Side-chain substitutions in a minibinder against a Spirodela Bet v I-family protein

The target is a Bet v I/Major latex protein domain-containing protein from Spirodela intermedia: MGKKGKMEVEVEVKSSAERFWSAIAESTELFPKALPQQFKSIRTLEGDGKSPGSLRLIQYAPGTPVVTFTKERIETMDEAGKTVSYSVVGGEMASFYSTFKATLRVAAAKKDDEEEEGALVTWAVEYEEKAPHEALDPALFTHAAAQTFRELDAYLLKN

The starting binder is a helical miniprotein of 87 residues: SDIRYLGFRVFRRLREAGLSLDEAIAELIRRARAETDPERKAALYRPLRFFARIFLSDDPDLRAAFESDTAASFEKIAEALERRIRQ

Predicted starting complex, target first:
Amino acid sequence: MGKKGKMEVEVEVKSSAERFWSAIAESTELFPKALPQQFKSIRTLEGDGKSPGSLRLIQYAPGTPVVTFTKERIETMDEAGKTVSYSVVGGEMASFYSTFKATLRVAAAKKDDEEEEGALVTWAVEYEEKAPHEALDPALFTHAAAQTFRELDAYLLKN
Amino acid sequence: SDIRYLGFRVFRRLREAGLSLDEAIAELIRRARAETDPERKAALYRPLRFFARIFLSDDPDLRAAFESDTAASFEKIAEALERRIRQ
Repeated sequence: MGKKGKMEVEVEVKSSAERFWSAIAESTELFPKALPQQFKSIRTLEGDGKSPGSLRLIQYAPGTPVVTFTKERIETMDEAGKTVSYSVVGGEMASFYSTFKATLRVAAAKKDDEEEEGALVTWAVEYEEKAPHEALDPALFTHAAAQTFRELDAYLLKN
Repeated sequence: SDIRYLGFRVFRRLREAGLSLDEAIAELIRRARAETDPERKAALYRPLRFFARIFLSDDPDLRAAFESDTAASFEKIAEALERRIRQ
């Protein structure tokens, strides 16, 4: 019987919540340019690539050890709350999980004595494994997601 | 089972046994170095490259190793991860 679970990671970024969210909202065009060592291409297969029901194909850069591509279906989009959720419905991950649903939230974050407001990025996953003997640890993907957000932040600070 | 993911399954088992991330990485290095079958050895190293791309992404000495499956590249990655763990 497959294991169900939830996991999350939080990443503090220096970019404002508005700037970071805008980059997420434009990720189809931006991520292959900003993060070419991680993303080869992102294409919209169905819908507009932003609204619920949209399907995107993410092709990862060569040498990525775990996955070569994913298909993501957008489940919810809350622009005011800077929150999007999506399900992985294709690629190697679909062979490991019967469900893999991620929710990404960007919230403004201030710390005492800081001149500029930064943001807190939360990436949370709900999953169900297909085959517990063969399934990868879903925690691997929280590490990968956190690194993507840190690298995106670094890009935004320089551009 | 798909041997390409053997190392990731071993890593998961180590973590479930209570090893920290660093302890599991160190043990995986030990097992990969001891493995004599080339296909299994390469499979045990794959998680190490994954973590090195995450934790050591800006290390210029590792850039070529992130793209290579050679024994020299895997050993370079293992040594760099060991240095990080000591810190």

The binder's first and third helices lie against a hydrophobic patch formed by the target's Pro65, Val66, Phe96, Leu136, Leu140 and Ala144. Around it are the acidic Glu129, Glu134 and Asp137 and the polar His143 and Gln147. All structures and binding effects here come from a prediction model, and none from a laboratory test. Each design is built on and compared with the reference, meaning the best design so far.

The first design is R53Y. The binder's Arg53, on helix 3, only grazes the target's Gln37 and the loop from Pro62 to Pro65. With this substitution the binder is predicted to bind more tightly, and it becomes the reference. Tyr53 packs against the target's Gln38 and Thr64 and hydrogen bonds to Glu151. A rigid ring with a polar tip likely suits this polar edge better than a flexible arginine.

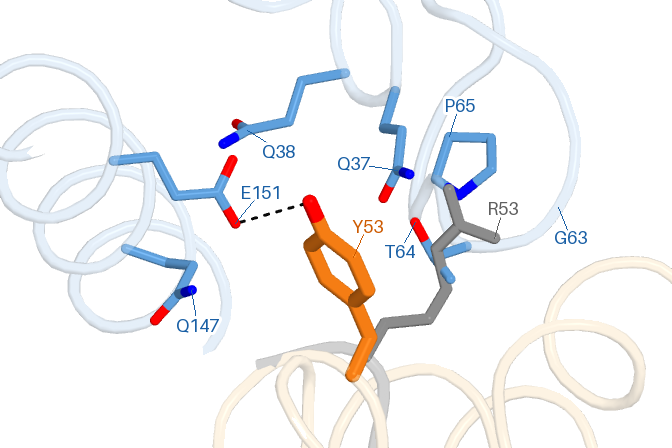
R53Y near target Gln38, Thr64 and Glu151, with the old side chain gray, the new one orange and target residues blue. These views use one predicted model apiece and draw its polar contacts as dashes; the text follows the consensus of the predictions, so the two can differ.

R12S changes a helix 1 arginine that forms a salt bridge with the target's Glu129, packs on Leu136 and Asp137, and hydrogen bonds to the backbone of Ala135 and Leu136. The prediction classes it as affinity-enhancing, so it is carried forward. Ser12 gives up the salt bridge but keeps the packing and bonds to the backbone of Asp137. The binder's Phe11 and Arg15 now reach Asp137 too, Arg15 through a salt bridge. The smaller side chain probably lets the helix settle against this loop.

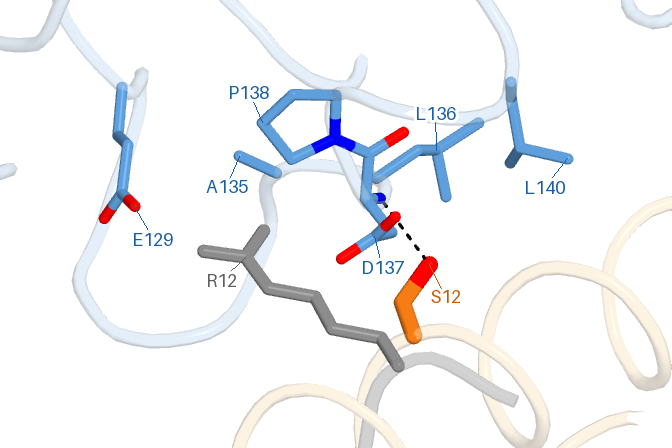
R12S beside target Glu129, Leu136 and Asp137.

R4H+Y53S replaces the binder's Arg4, which pairs with the target's Glu92, and Tyr53, which in this reference contacts Gln37, Gln38, Thr64 and Glu151. The variant is expected to bind less strongly. Both new residues barely reach the target, and the binder's Arg46 and Arg49 lose backbone hydrogen bonds to the target loop carrying Gly63 and Val66. Losing the tyrosine is a plausible cause, though this design cannot separate the two substitutions.

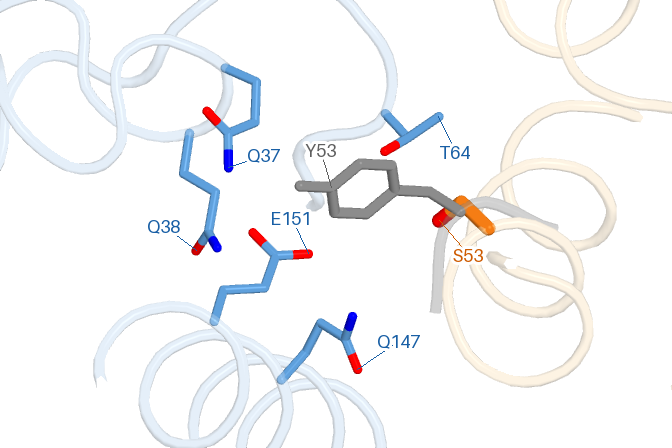
Y53S with target Gln37, Gln38, Thr64 and Glu151.

F8V alters a helix 1 ring that sits among the target's Val66, Leu136 and Leu140. According to the model, it severely impairs recognition. Val8 touches only Leu136, and the binder's Arg4 and Tyr5 lose their polar contacts with Glu92. Valine is hydrophobic but apparently too short to span the patch.

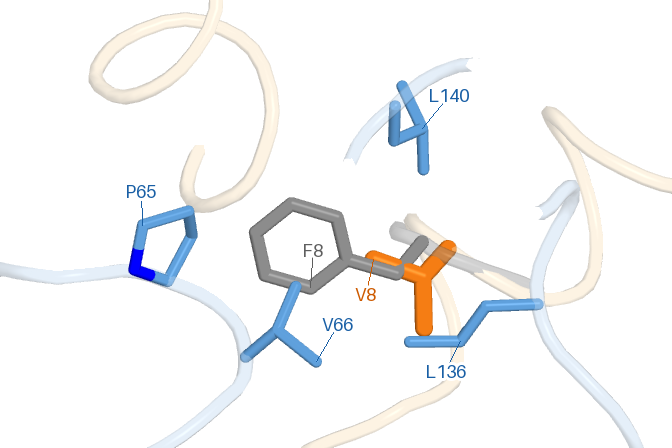
F8V among target Val66, Leu136 and Leu140.

F11I+F55Q replaces the binder's Phe11, which rests on the target's Asp137 and Leu140, and Phe55, which rests on His143. In the prediction, it underperforms the reference. Neither new side chain holds a steady contact. Both rings may be needed for their reach, but the cost of each is unresolved.

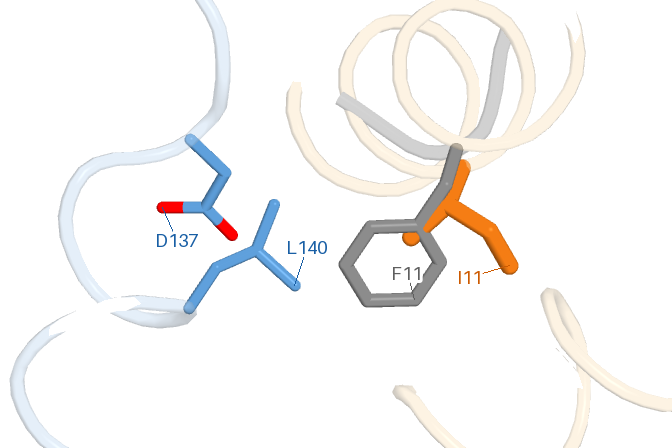
F11I next to target Asp137 and Leu140.

F55T changes only the binder ring that lies against the target's His143. Its computed binding is worse than the reference's. Thr55 makes no steady contact and no other contact changes, which suggests that the ring's packing on the histidine matters in itself. The same loss may have contributed in the previous design.

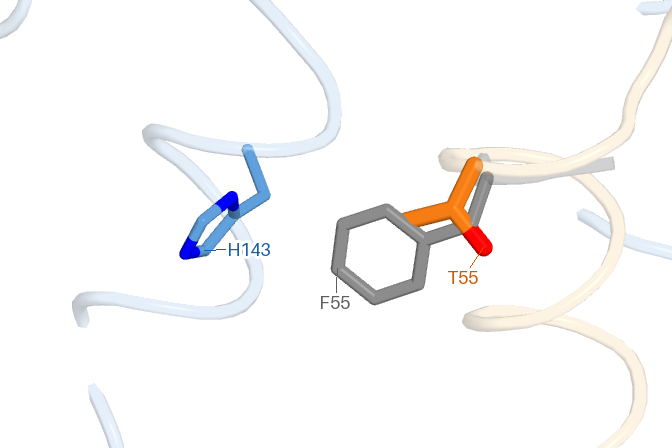
F55T beside target His143.

S12G removes the binder side chain that packs on the target's Leu136 and Asp137 and bonds to the Asp137 backbone. With glycine in place, predicted binding is much looser. Gly12 only brushes Asp137. Since serine beats both arginine and glycine, the position seems to want something small that can still pack and hydrogen bond. Glycine may also destabilize the helix.

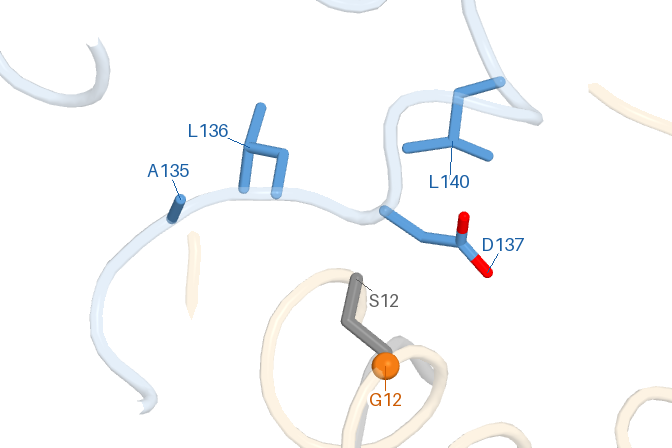
S12G with target Leu136, Asp137 and Leu140.

R4N replaces the binder arginine paired with the target's Glu92. It comes out roughly affinity-neutral in the model, and the reference stays. Asn4 has no steady contact, so the salt bridge appears dispensable, as solvent-exposed ones often are. That points toward Y53S as the costly part of R4H+Y53S, although histidine is not tested alone.

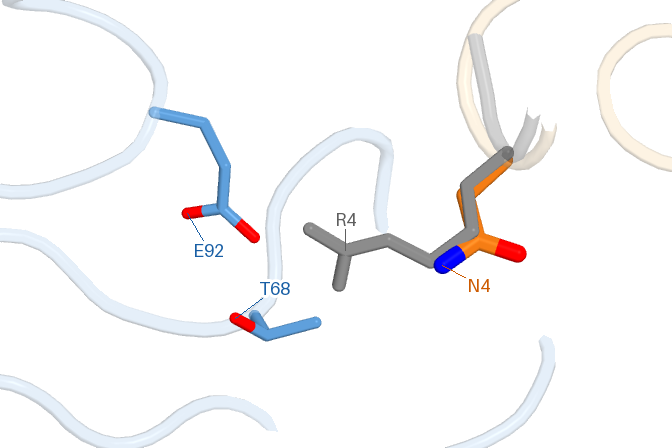
R4N near target Thr68 and Glu92.

Y5F+F51W changes the binder's Tyr5, which hydrogen bonds to the target's Glu92 and packs on it and Phe96, and Phe51, which packs on Leu140. The variant is predicted to bind more strongly, and it becomes the reference with both substitutions. Phe5 loses the hydrogen bond but keeps the packing and adds Val67. Trp51 spreads across Ala139, Leu140 and His143. Broader nonpolar contact is the likely benefit, but neither substitution can be credited alone.

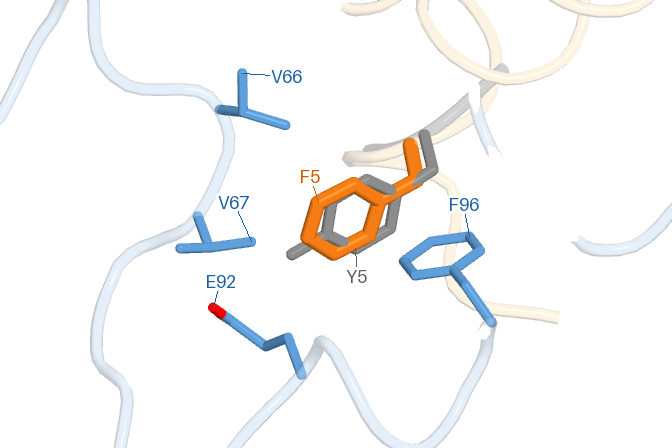
Y5F with target Val67, Glu92 and Phe96.

I54V shortens a helix 3 residue that packs on the target's His143 and Gln147. The model suggests that recognition stays essentially intact, so Ile54 is retained. Val54 still touches His143, and the lost Gln147 contact seems to be worth little.

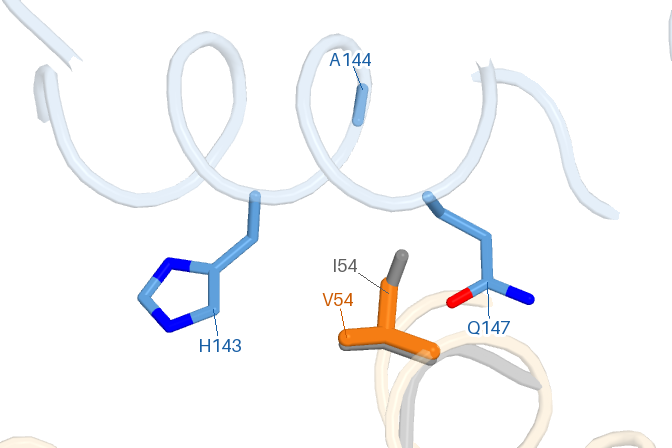
I54V against target His143, Ala144 and Gln147.

L21I sits on the binder's helix 2, where Leu21 scarcely reaches the target's His143. Its predicted binding about matches the reference, and it is not kept. Ile21 packs on Ala139, while the binder's Arg13 and Glu16 stop packing on His133. These peripheral changes may be minor or may cancel.

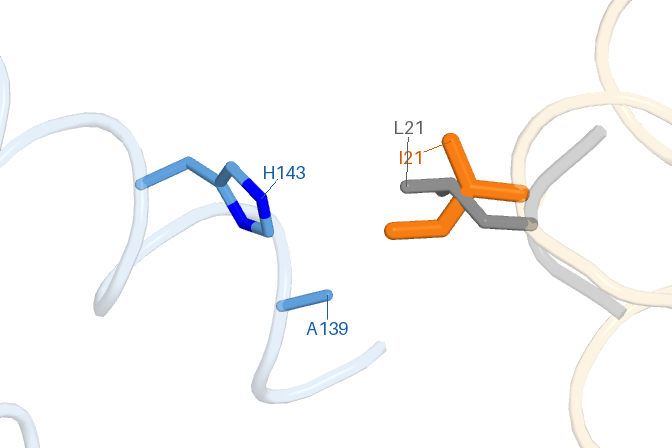
L21I near target Ala139 and His143.

R13Y replaces a binder arginine that packs on the target's His133 and hydrogen bonds to the backbone of His133 and Ala135. In the model it performs on par with the reference, which stays unchanged. Tyr13 makes no steady contact, so those bonds probably gain little over bonding to water.

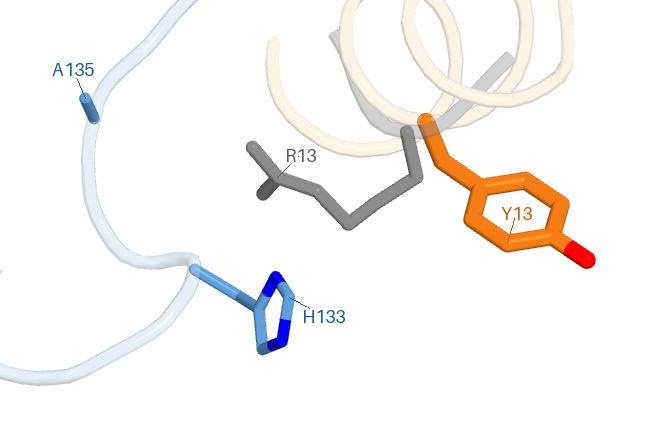
R13Y beside target His133 and Ala135.

F11L+I54L changes the binder's Phe11, on the target's Asp137 and Leu140, and Ile54, on His143 and Gln147. With both leucines, the binder is expected to bind far more loosely. Leu11 has no steady contact, Leu54 keeps only His143, and the binder's Phe5, Arg9 and Ser12 lose packing on Val67, Phe96 and Leu136, respectively. Valine at 54 also gives up Gln147 without evident cost, so suspicion falls on position 11. Still, leucine's different shape at 54 could contribute.

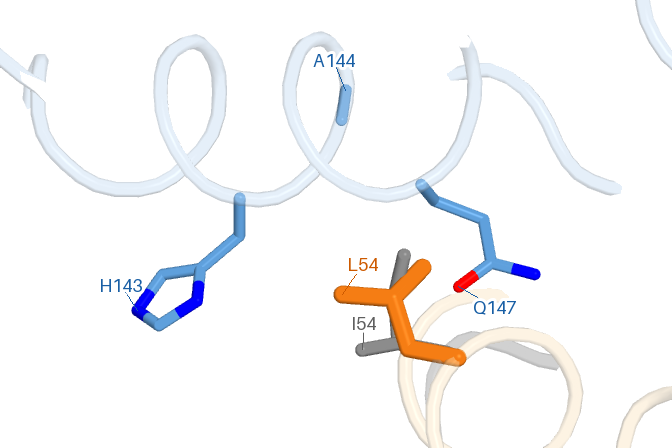
I54L against target His143, Ala144 and Gln147.

S57F changes a serine in the loop after the binder's helix 3, which in the reference only skims the target's Gln147. The computed effect is about affinity-neutral, and serine stays. Phe57 packs on Gln147 and Glu151, but a nonpolar ring probably gains little from lying on these polar side chains.

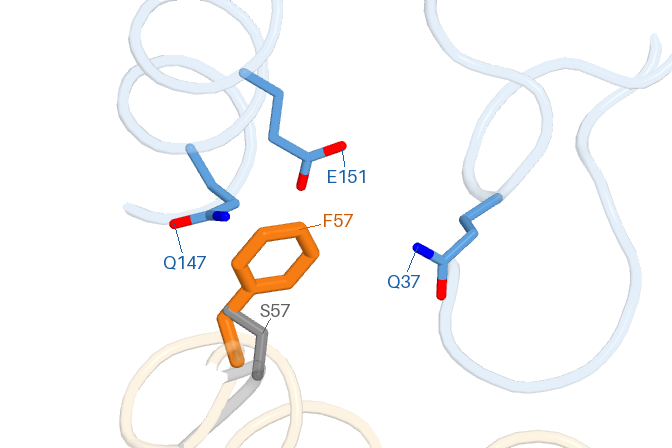
S57F with target Gln37, Gln147 and Glu151.

R46L+W51I replaces the binder's Arg46, which hydrogen bonds to the backbone of the target's Val66, and Trp51, which covers Ala139, Leu140 and His143. The variant is predicted to bind much less strongly. Leu46 packs on Val66 but its side chain cannot hydrogen bond, and Ile51 reaches only Leu140. The whole binder shifts, and helix 1 loses packing on Val67, Phe96 and Leu136. Either substitution, or both, could be what unseats it.

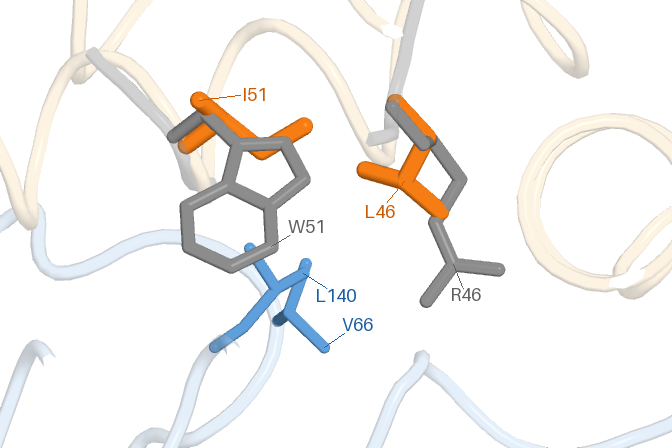
W51I and R46L near target Val66 and Leu140, with the old binder laid onto the new pose.

R4M again replaces the binder arginine that forms a salt bridge with the target's Glu92. By the model's estimate, recognition is about unchanged, and the reference stays. Met4 packs on Glu92 without any charge pairing. Together with R4N, this suggests that the position needs no positive charge.

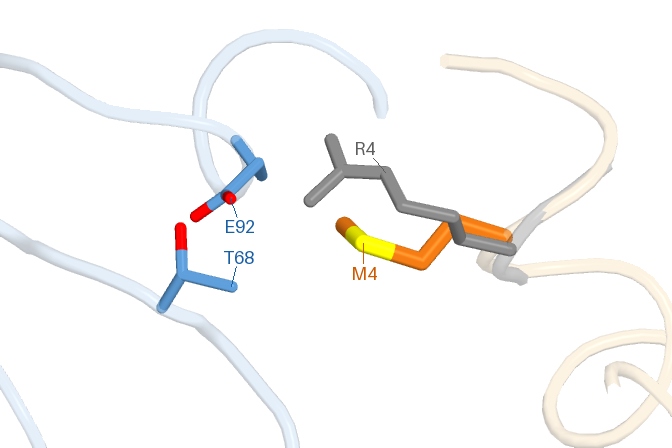
R4M near target Thr68 and Glu92.

The best design overall is Y5F+R12S+F51W+R53Y, which has a confidently modelled interface and is predicted to bind far better than the starting binder: SDIRFLGFRVFSRLREAGLSLDEAIAELIRRARAETDPERKAALYRPLRFWAYIFLSDDPDLRAAFESDTAASFEKIAEALERRIRQ

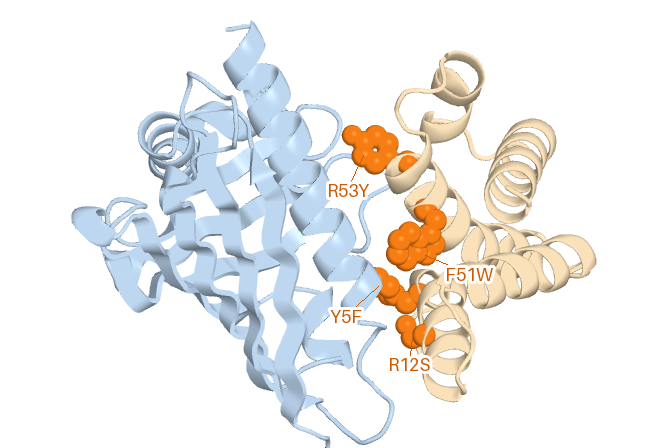
The final complex, with the target pale blue, the binder pale orange and side chains that differ from the start as orange spheres.

The predictions favor a binder that covers the target's Val66, Leu136, Leu140 and His143 with aromatic rings. Phe8 and Phe55 have the most direct support, since shrinking either alone weakens predicted binding. Phe11 and the Phe5 and Trp51 pair are supported by combined substitutions. Phe50 also lies on the patch but is never varied.

At the edges, the model prefers a small hydrogen-bonding serine at binder position 12, against the target's Asp137, and a tyrosine at 53, reaching Thr64 and Glu151. Arg46 is prudent to keep for its backbone bond to Val66, and position 54 accepts isoleucine or valine. Positions 4, 13, 21 and 57 tolerate the substitutions tried, with no clear gain. The predictions argue against trading the interface rings for smaller side chains, and against either glycine or a long arginine at position 12.